Q: The target is a syntaxin N-terminal domain-containing protein from Phytophthora.

Target sequence: MEEHEDADVWDSFEKSVAYLKEVASLYQSAFGTRTETQRDCPPATSKKSVTKAHLDEAHNQAQQALELLASNLLNASMTIVNSIEKQESEADRLKQKVSGIRKTIRDRQTSLDQQAIRQFYASHTVAQ

Starting binder sequence: PPREVRRSFLEILFAIREVRPTDDPDEQSAKLARIIRLAERFRADGGYRAFLRRFARRRRRRA

Computed backbone of the complex, before any changes:
């Protein structure tokens, strides 16, 4: 139930990141050669010009990838936060139990110490 | 911590919202690269949560 959906959520997030990386790489190839390679131009890519239609398609693909990423990011974030809050709640519960056990041990040690002191004085009073 | 996860989530969403169809290509490339870096950092944090989930399962292996 939850475990299958958690795995699907992470897989979807991973795929949307991979998709955005592909879109960004294609966009960089289509455009980025303008800014970096003018001195000793790579043979084929410096002659390519980018059309308005090509730029519009790249923007559309980027927008689609970003919307998918935002949706999958929301799902992944909620899964992480729910899991962390569960762990913090359990840790707090255990911490309270430990604190109570430590108090019980201290109180018993104090009681045993006082009992031993009483026996010591009773022994010395009688024997003498 | 949930607040750090929430902060990372909001940072990515705001970065996504800053991408405009009117951005020039250099601006859009820079914004996409930043979003990818933020998303990969968020993925690394998810790896930490996957570790915590595996650890919890070993301690409570009942279902």
């Amino acid at each position: 139930m939850e475990e299958h959906e958690d795995a699907d959520v992470w897989d979807s997030f991973e795929k949307s990141v991979a998709y955005l990386k592909e879109v960004a790489s294609l966009y960089q190839s289509a455009f980025g050669t303008r800014t970096e390679t003018q001195r000793d131009c790579p043979p084929a890519t410096s002659k390519k010009s980018v059309t308005k239609a090509h730029l519009d398609e790249a923007h559309n693909q980027a927008q689609q990838a970003l919307e998918l990423l935002a949706s999958n990011l929301l799902n992944a974030s909620m899964t992480i936060v729910n899991s962390i809050e569960k762990q913090e709640s359990e840790a707090d519960r255990l911490k309270q139990k430990v604190s109570g056990i430590r108090k019980t041990i201290r109180d018993r040690q104090t009681s045993l110490d006082q009992q031993a002191i009483r026996q010591f004085y009773a022994s010395h009073t009688v024997a003498q | 911590p949930p607040r750090e996860v929430r902060r990372s989530f909001l940072e990515i969403l705001f970065a996504i919202r800053e991408v405009r169809p009117t951005d020039d290509p250099d601006e859009q490339s820079a914004k996409l690269a930043r979003i990818i870096r933020l998303a990969e950092r968020f993925r690394a944090d998810g790896g930490y949560r996957a570790f915590l989930r595996r650890f919890a399962r070993r301690r409570r292996r009942r279902a």

All structures and binding effects discussed here are computed predictions, and none has been measured.

What does I16Y do to the starting binder?

A: It gives a predicted loss. I16, in the binder's first helix, rests against target L66, L69 and A70, whereas tyrosine keeps only L66. The pose shifts, and binder Q28 loses its hydrogen bond to target H59. The ring probably fits this hydrophobic patch less well than isoleucine does. The starting design remains the incumbent, the best so far.

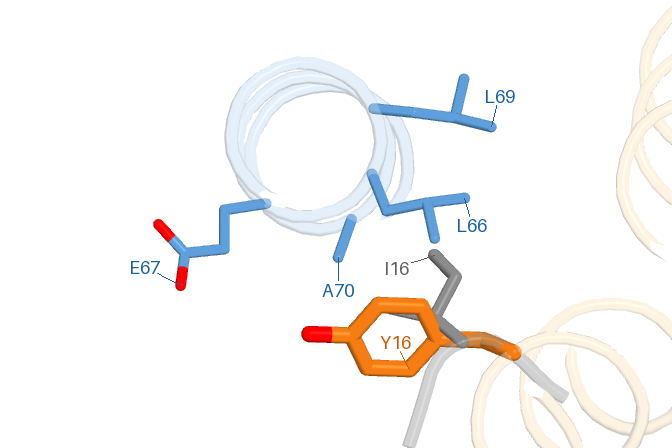
I16Y is shown near target L66, E67, L69 and A70, with the old side chain in gray, the new one in orange and the target's residues in blue. Only one of the repeated predictions is pictured each time, with dashes for its possible hydrogen bonds; only those that persist from model to model count as bonds in the text.

Q: What about F42A?

A: Predicted binding is about the same, so the incumbent stays. F42, in the binder's second helix, lies against target F13 and L73, while alanine only grazes F13. The binder repositions, its L52 meeting target W10 and its L13 meeting target L74. These new contacts may offset the missing ring.

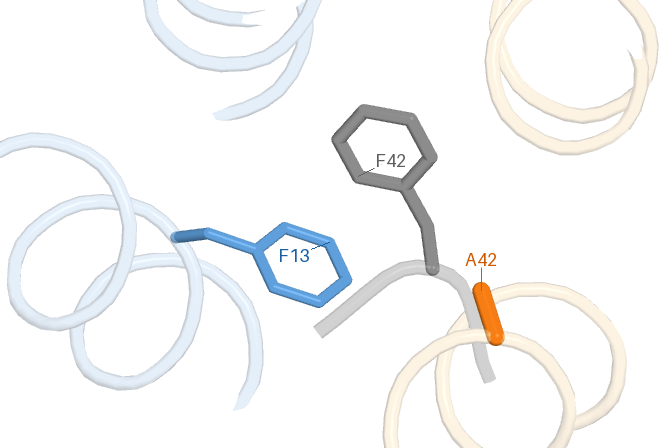
F42A is shown beside target F13, with the old binder overlaid on the new pose.

Q: How does I36L fare?

A: Predicted binding is weaker. Binder I36, in the second helix, sits against target L20 and K21, and with leucine the model cannot place the binder reliably. The two side chains are equally large and similarly hydrophobic, so the position of the branch may matter here.

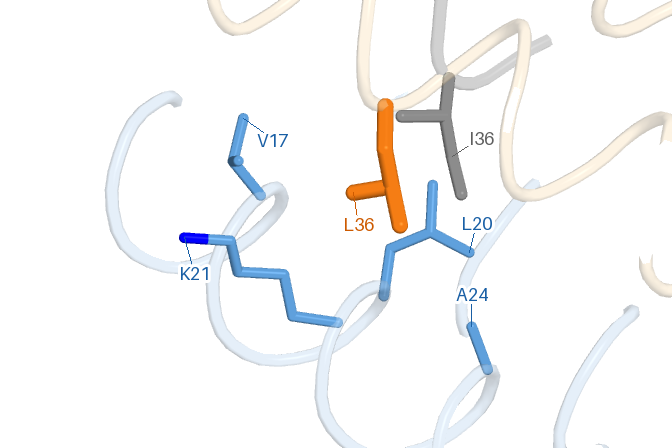
I36L is shown with target V17, L20, K21 and A24.

Q: And P21R+I36Y?

A: The pair brings a large predicted loss and an uncertain pose. In the incumbent, P21 lies in the binder loop between the first two helices and only brushes target H59. Arginine could loosen that loop, and tyrosine could crowd target L20 and K21 where I36 sits. Their effects cannot be separated.

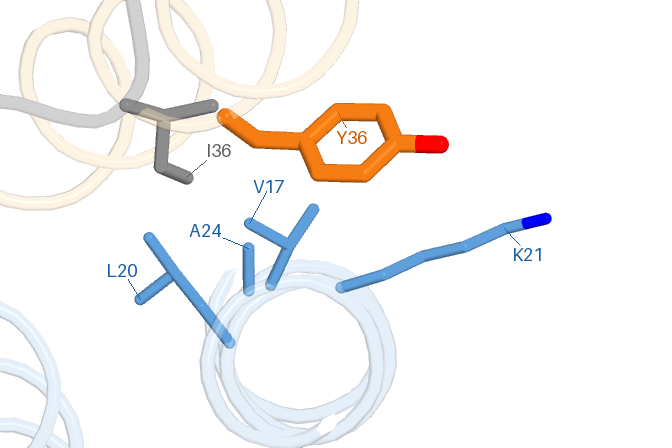
I36Y is shown with target V17, L20, K21 and A24.

Q: What happens with L32R?

A: It is predicted to be very harmful. Binder L32 reaches from the second helix to target A24, A62 and L66, an entirely nonpolar group. No dependable pose emerges with arginine, plausibly because its long, charged side chain is costly to bury there.

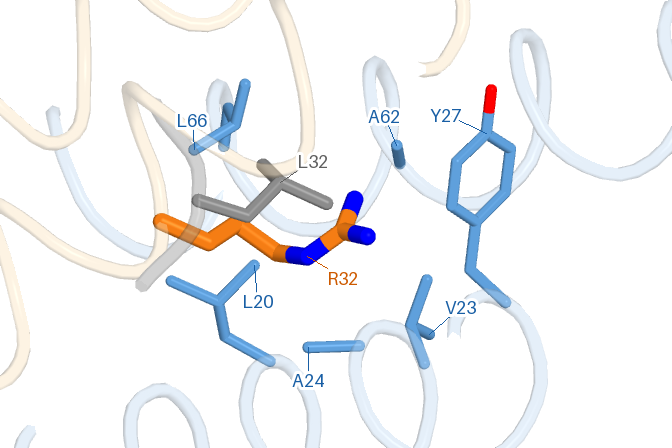
L32R is overlaid on the earlier design's pose, among target L20, V23, A24, Y27, A62 and L66.

Q: What comes of I12Y+P25L?

A: Predicted binding is much weaker, and the binder's placement is unresolved. In the incumbent, I12 in the first helix touches target L73, while P25 at the start of the second meets target Y27, F31 and L55. Tyrosine adds bulk, and leucine replaces a rigid ring well suited to starting a helix. Either or both could be responsible.

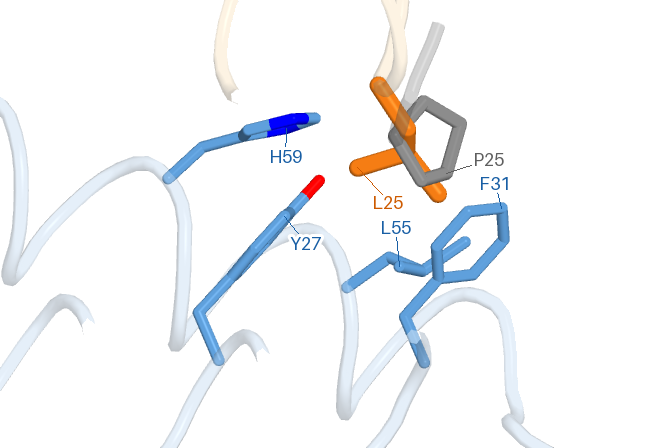
P25L is overlaid on the earlier design's pose, near target Y27, F31, L55 and H59.

Q: What is the effect of E40D?

A: It is predicted to be harmless, with no real gain, and is not adopted. Binder E40, in the second helix, forms a salt bridge with target K21, and the shorter aspartate preserves it. Elsewhere, the binder gains some contact with target W10 and F13 and loses some with L69 and L73. The flexible lysine can apparently reach either acid.

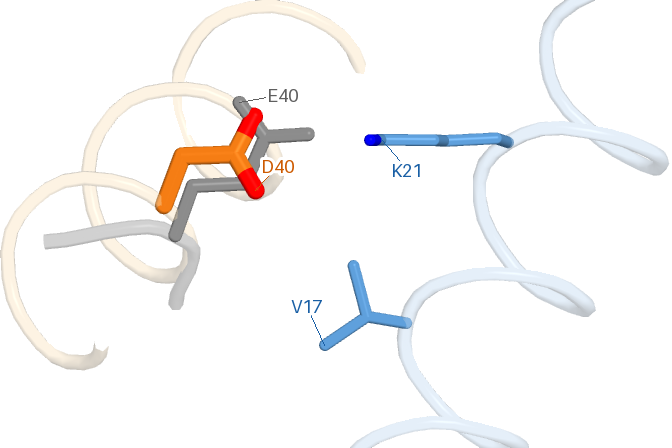
E40D is shown with target V17 and K21.

Q: And R57M?

A: There is essentially no predicted change, and the incumbent stands. Position 57 is in the binder's third helix, where neither arginine nor methionine makes lasting contact with the target. That probably explains why removing the charge matters so little.

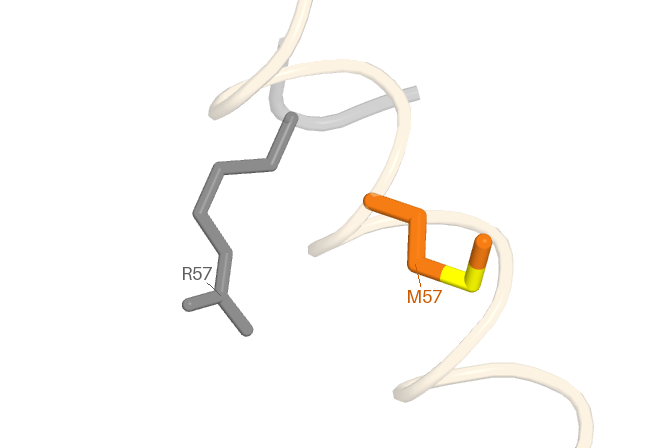
R57M is shown with the old binder overlaid on the new pose and no target residue near enough to draw.

Q: How does I16V compare with the incumbent?

A: It is a predicted loss, with no trustworthy pose. Valine keeps the branching of binder I16 but is one carbon shorter, and may not span target L66, L69 and A70. Since the larger tyrosine also loses, this patch seems to want a close match in size and shape.

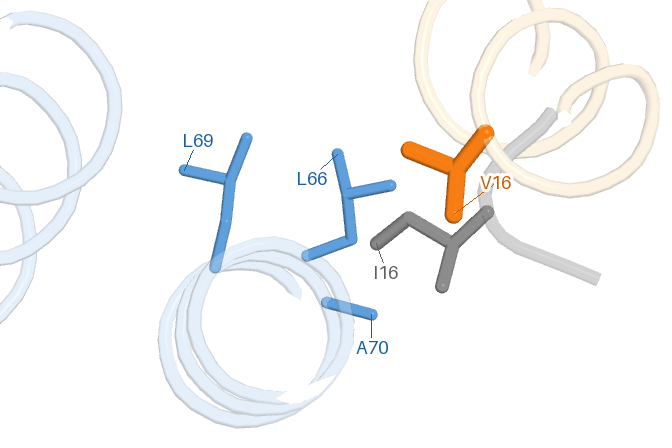
I16V is shown with target L66, L69 and A70.

Q: What does L32D+F42R do?

A: The predicted loss is large, and the model finds no reliable arrangement. Both substitutions put charges on the binder's hydrophobic face, where L32 meets target A24, A62 and L66, and F42 meets target F13 and L73. The result is consistent with L32R, but it isolates neither substitution.

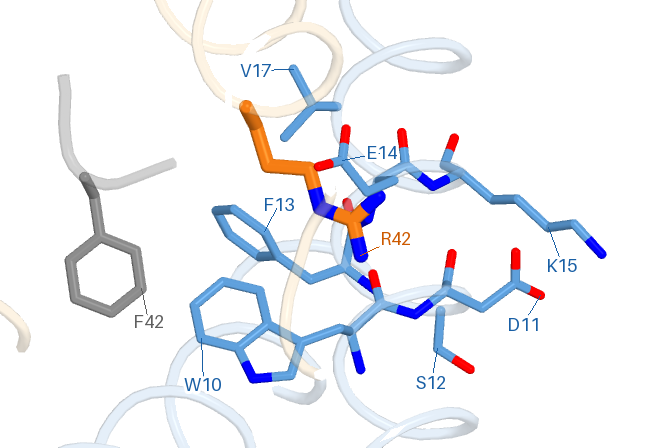
F42R is overlaid on the earlier design's pose, near target residues including W10, F13, E14 and V17.

Q: What about P21L+L32F?

A: Together they are predicted to be very harmful, leaving the pose in doubt. Phenylalanine is hydrophobic, but may be too broad for the space binder L32 fills beside target A24, A62 and L66. Replacing the loop proline near target H59 could also change the backbone, so the ring alone cannot be blamed.

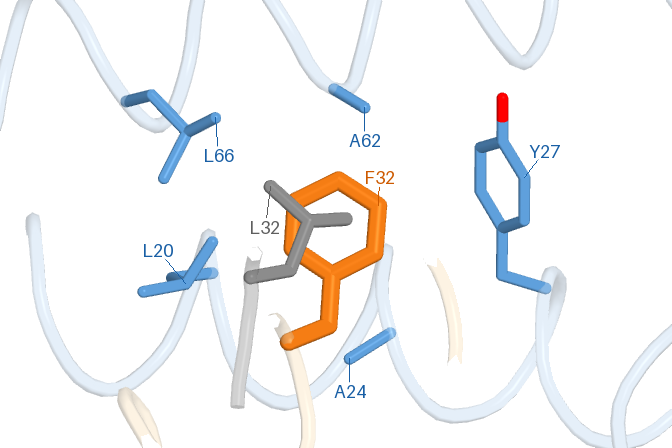
L32F is shown with target L20, A24, Y27, A62 and L66.

Q: How does A33R turn out?

A: It gives a predicted gain and becomes the incumbent. Binder A33, in the second helix, has no lasting target contact, whereas arginine just reaches target Q28 and R34. Binder R43 also gains contact with target F13, while binder L13, I16 and P25 each lose some packing. A long polar side chain may suit this edge of the site, but the contacts do not clearly explain the gain.

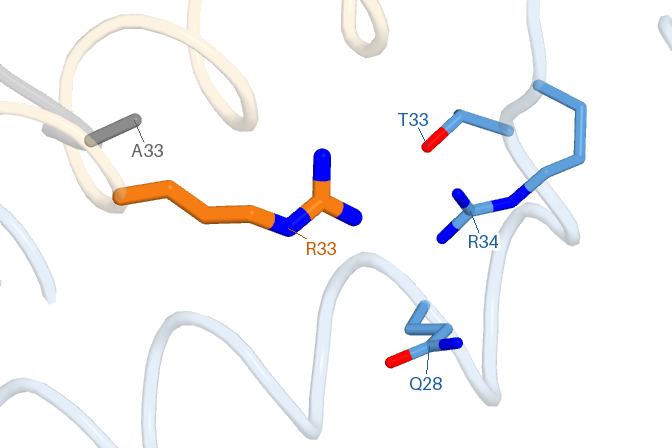
A33R is shown with target Q28, T33 and R34.

Q: What does S29E do on top of that?

A: Predicted binding is stronger, and this variant takes over as the incumbent. Binder S29, in the second helix, only skims target T33 in the previous design, while glutamate lies against target Y27 and Q28. Binder R33 now meets target A24 and hydrogen-bonds to target Q28, and binder P25 regains target L55. Glutamate's extra reach probably helps, and it may also steady R33, one helical turn away.

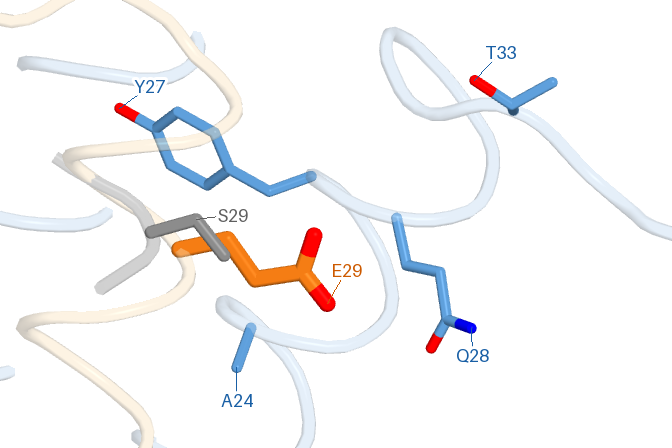
S29E is shown with target A24, Y27, Q28 and T33.

Q: And G47A?

A: That is predicted to be harmful. G47, in the loop before the binder's third helix, lightly touches target W10, and alanine has no steady contact. The pose moves, and binder Q28 loses its hydrogen bonds to target Y27 and H59. Glycine allows backbone angles that alanine disfavors, which this turn may need.

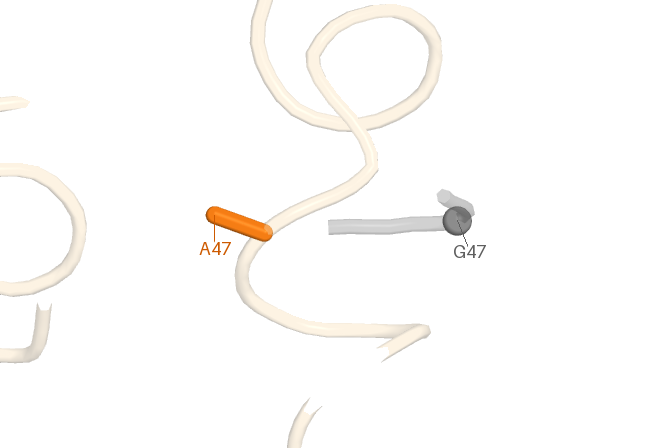
G47A is shown with the old binder overlaid on the new pose and no target residue within drawing range.

Q: What happens with I12G?

A: Predicted binding weakens. Glycine gives up the contact between binder I12 and target L73. The binder shifts, and although its T22 backbone gains a hydrogen bond to target H59, its Q28 loses one and its E29 leaves target Y27. The likely costs are lost hydrophobic packing and a less stable first helix.

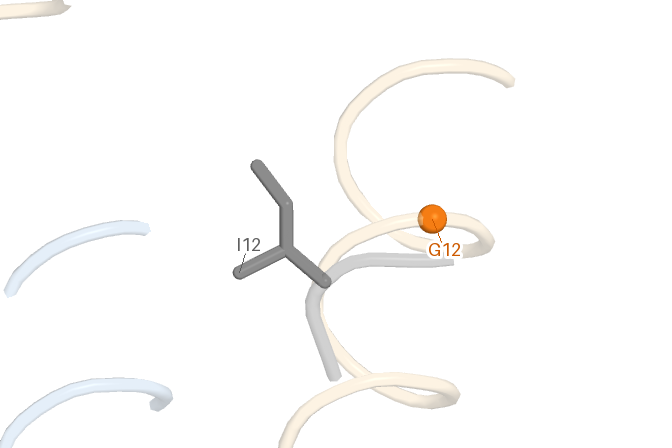
I12G is shown with the old binder overlaid on the new pose and no target residue close enough to appear.

Q: How does Q28A+Y48P fare?

A: The pair is predicted to be helpful and becomes the incumbent. Binder Q28, in the second helix, hydrogen-bonds to target Y27 and H59, while alanine keeps only the packing against Y27. The backbone of binder P21 now bonds to target H59, and binder L32 adds target V23. Binder position 48 has no steady target contact as tyrosine or proline. Alanine may let the loop approach the target, and proline may stabilize the start of the third helix, but neither can be credited alone.

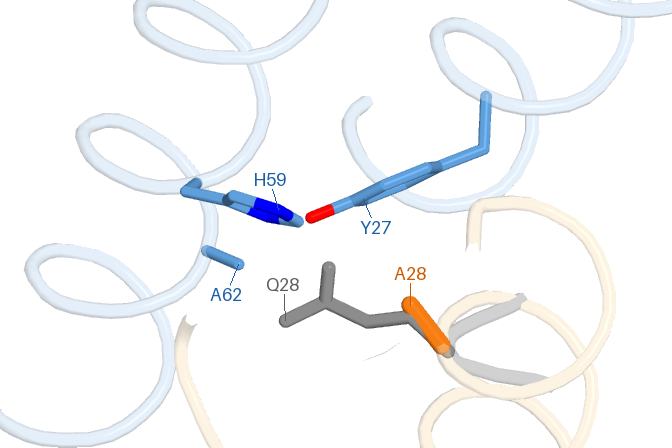
Q28A is shown with target Y27, H59 and A62.

Q: What is the effect of R43Y?

A: Predicted binding holds about level, so arginine stays. Binder R43, late in the second helix, lies against target W10, F13 and E14 and forms a salt bridge with E14. Tyrosine covers the same residues and offers E14 a hydrogen bond instead, while binder P48 gains contact with target W10. A large side chain with a polar tip seems sufficient, even without a charge.

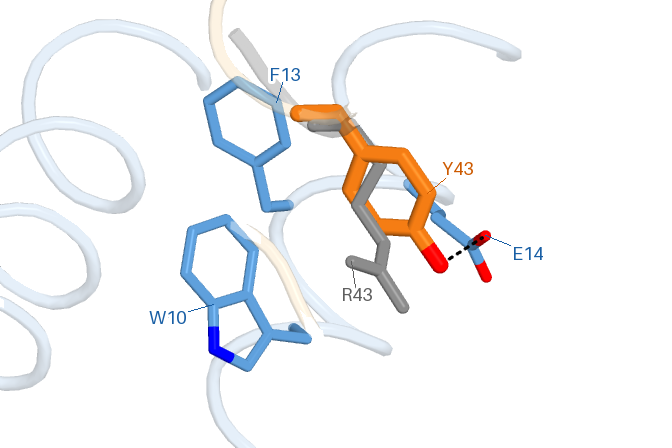
R43Y is shown with target W10, F13 and E14.

Q: What about A39S?

A: The result is a predicted loss. Binder A39, in the second helix, tucks against target F13 and L69. Serine makes only glancing contact with those and target V17, and binder F42 loses target S77. A hydroxyl is probably unwelcome in this nonpolar spot, and serine also favors helices less than alanine.

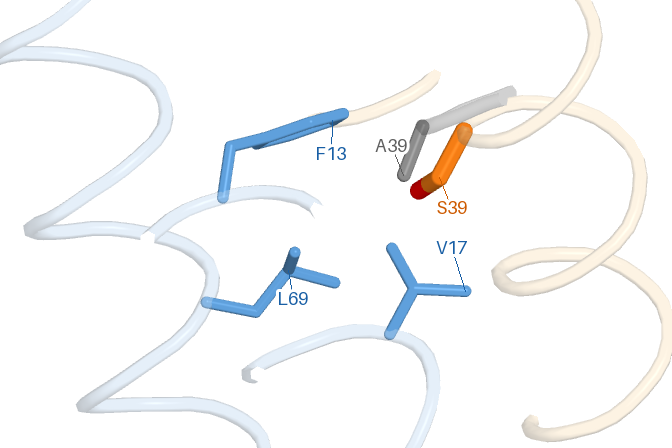
A39S is shown with target F13, V17 and L69.

Q: Which design is best overall?

A: It is the one carrying Q28A+S29E+A33R+Y48P. Its predicted binding is much stronger than the starting design's, and its interface is modelled with confidence.

Final binder sequence: PPREVRRSFLEILFAIREVRPTDDPDEAEAKLRRIIRLAERFRADGGPRAFLRRFARRRRRRA

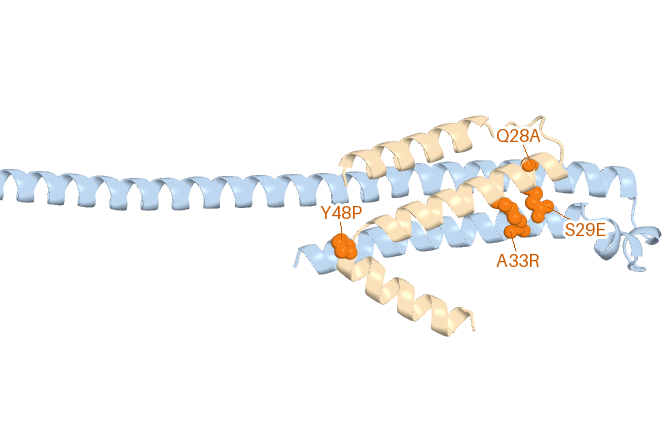
The whole final complex is shown with the target in pale blue, the binder in pale orange and the side chains that differ from the start as orange spheres.

Q: What does this target want from a binder?

A: The predictions favor a closely fitted hydrophobic face. On the binder, that means isoleucine at 12 against target L73, at 16 against L66 and A70, and at 36 against L20 and K21. It also means leucine at 32 among target L20, V23, A24, Y27, A62 and L66, and alanine at 39 against F13 and L69. Binder P2, V5, F9, L13, V19 and I35 extend this face, though no variant tests them, and F42 contributes contacts but appears dispensable.

Around that face, the predictions favor long polar side chains at binder 29 and 33, with glutamate and arginine meeting target Y27 and Q28. Either acid at binder 40 pairs with target K21, and arginine or tyrosine at binder 43 suits target W10, F13 and E14. Binder A28 and P48 are favored as a pair.

The changes to avoid, on these predictions, are a charge at binder 32, a hydroxyl at 39, reshaping the isoleucines at 16 and 36, stripping the side chain from 12, and adding one to G47. Binder P21 and P25 are also prudent to keep, although their replacements appear only in combination with other substitutions.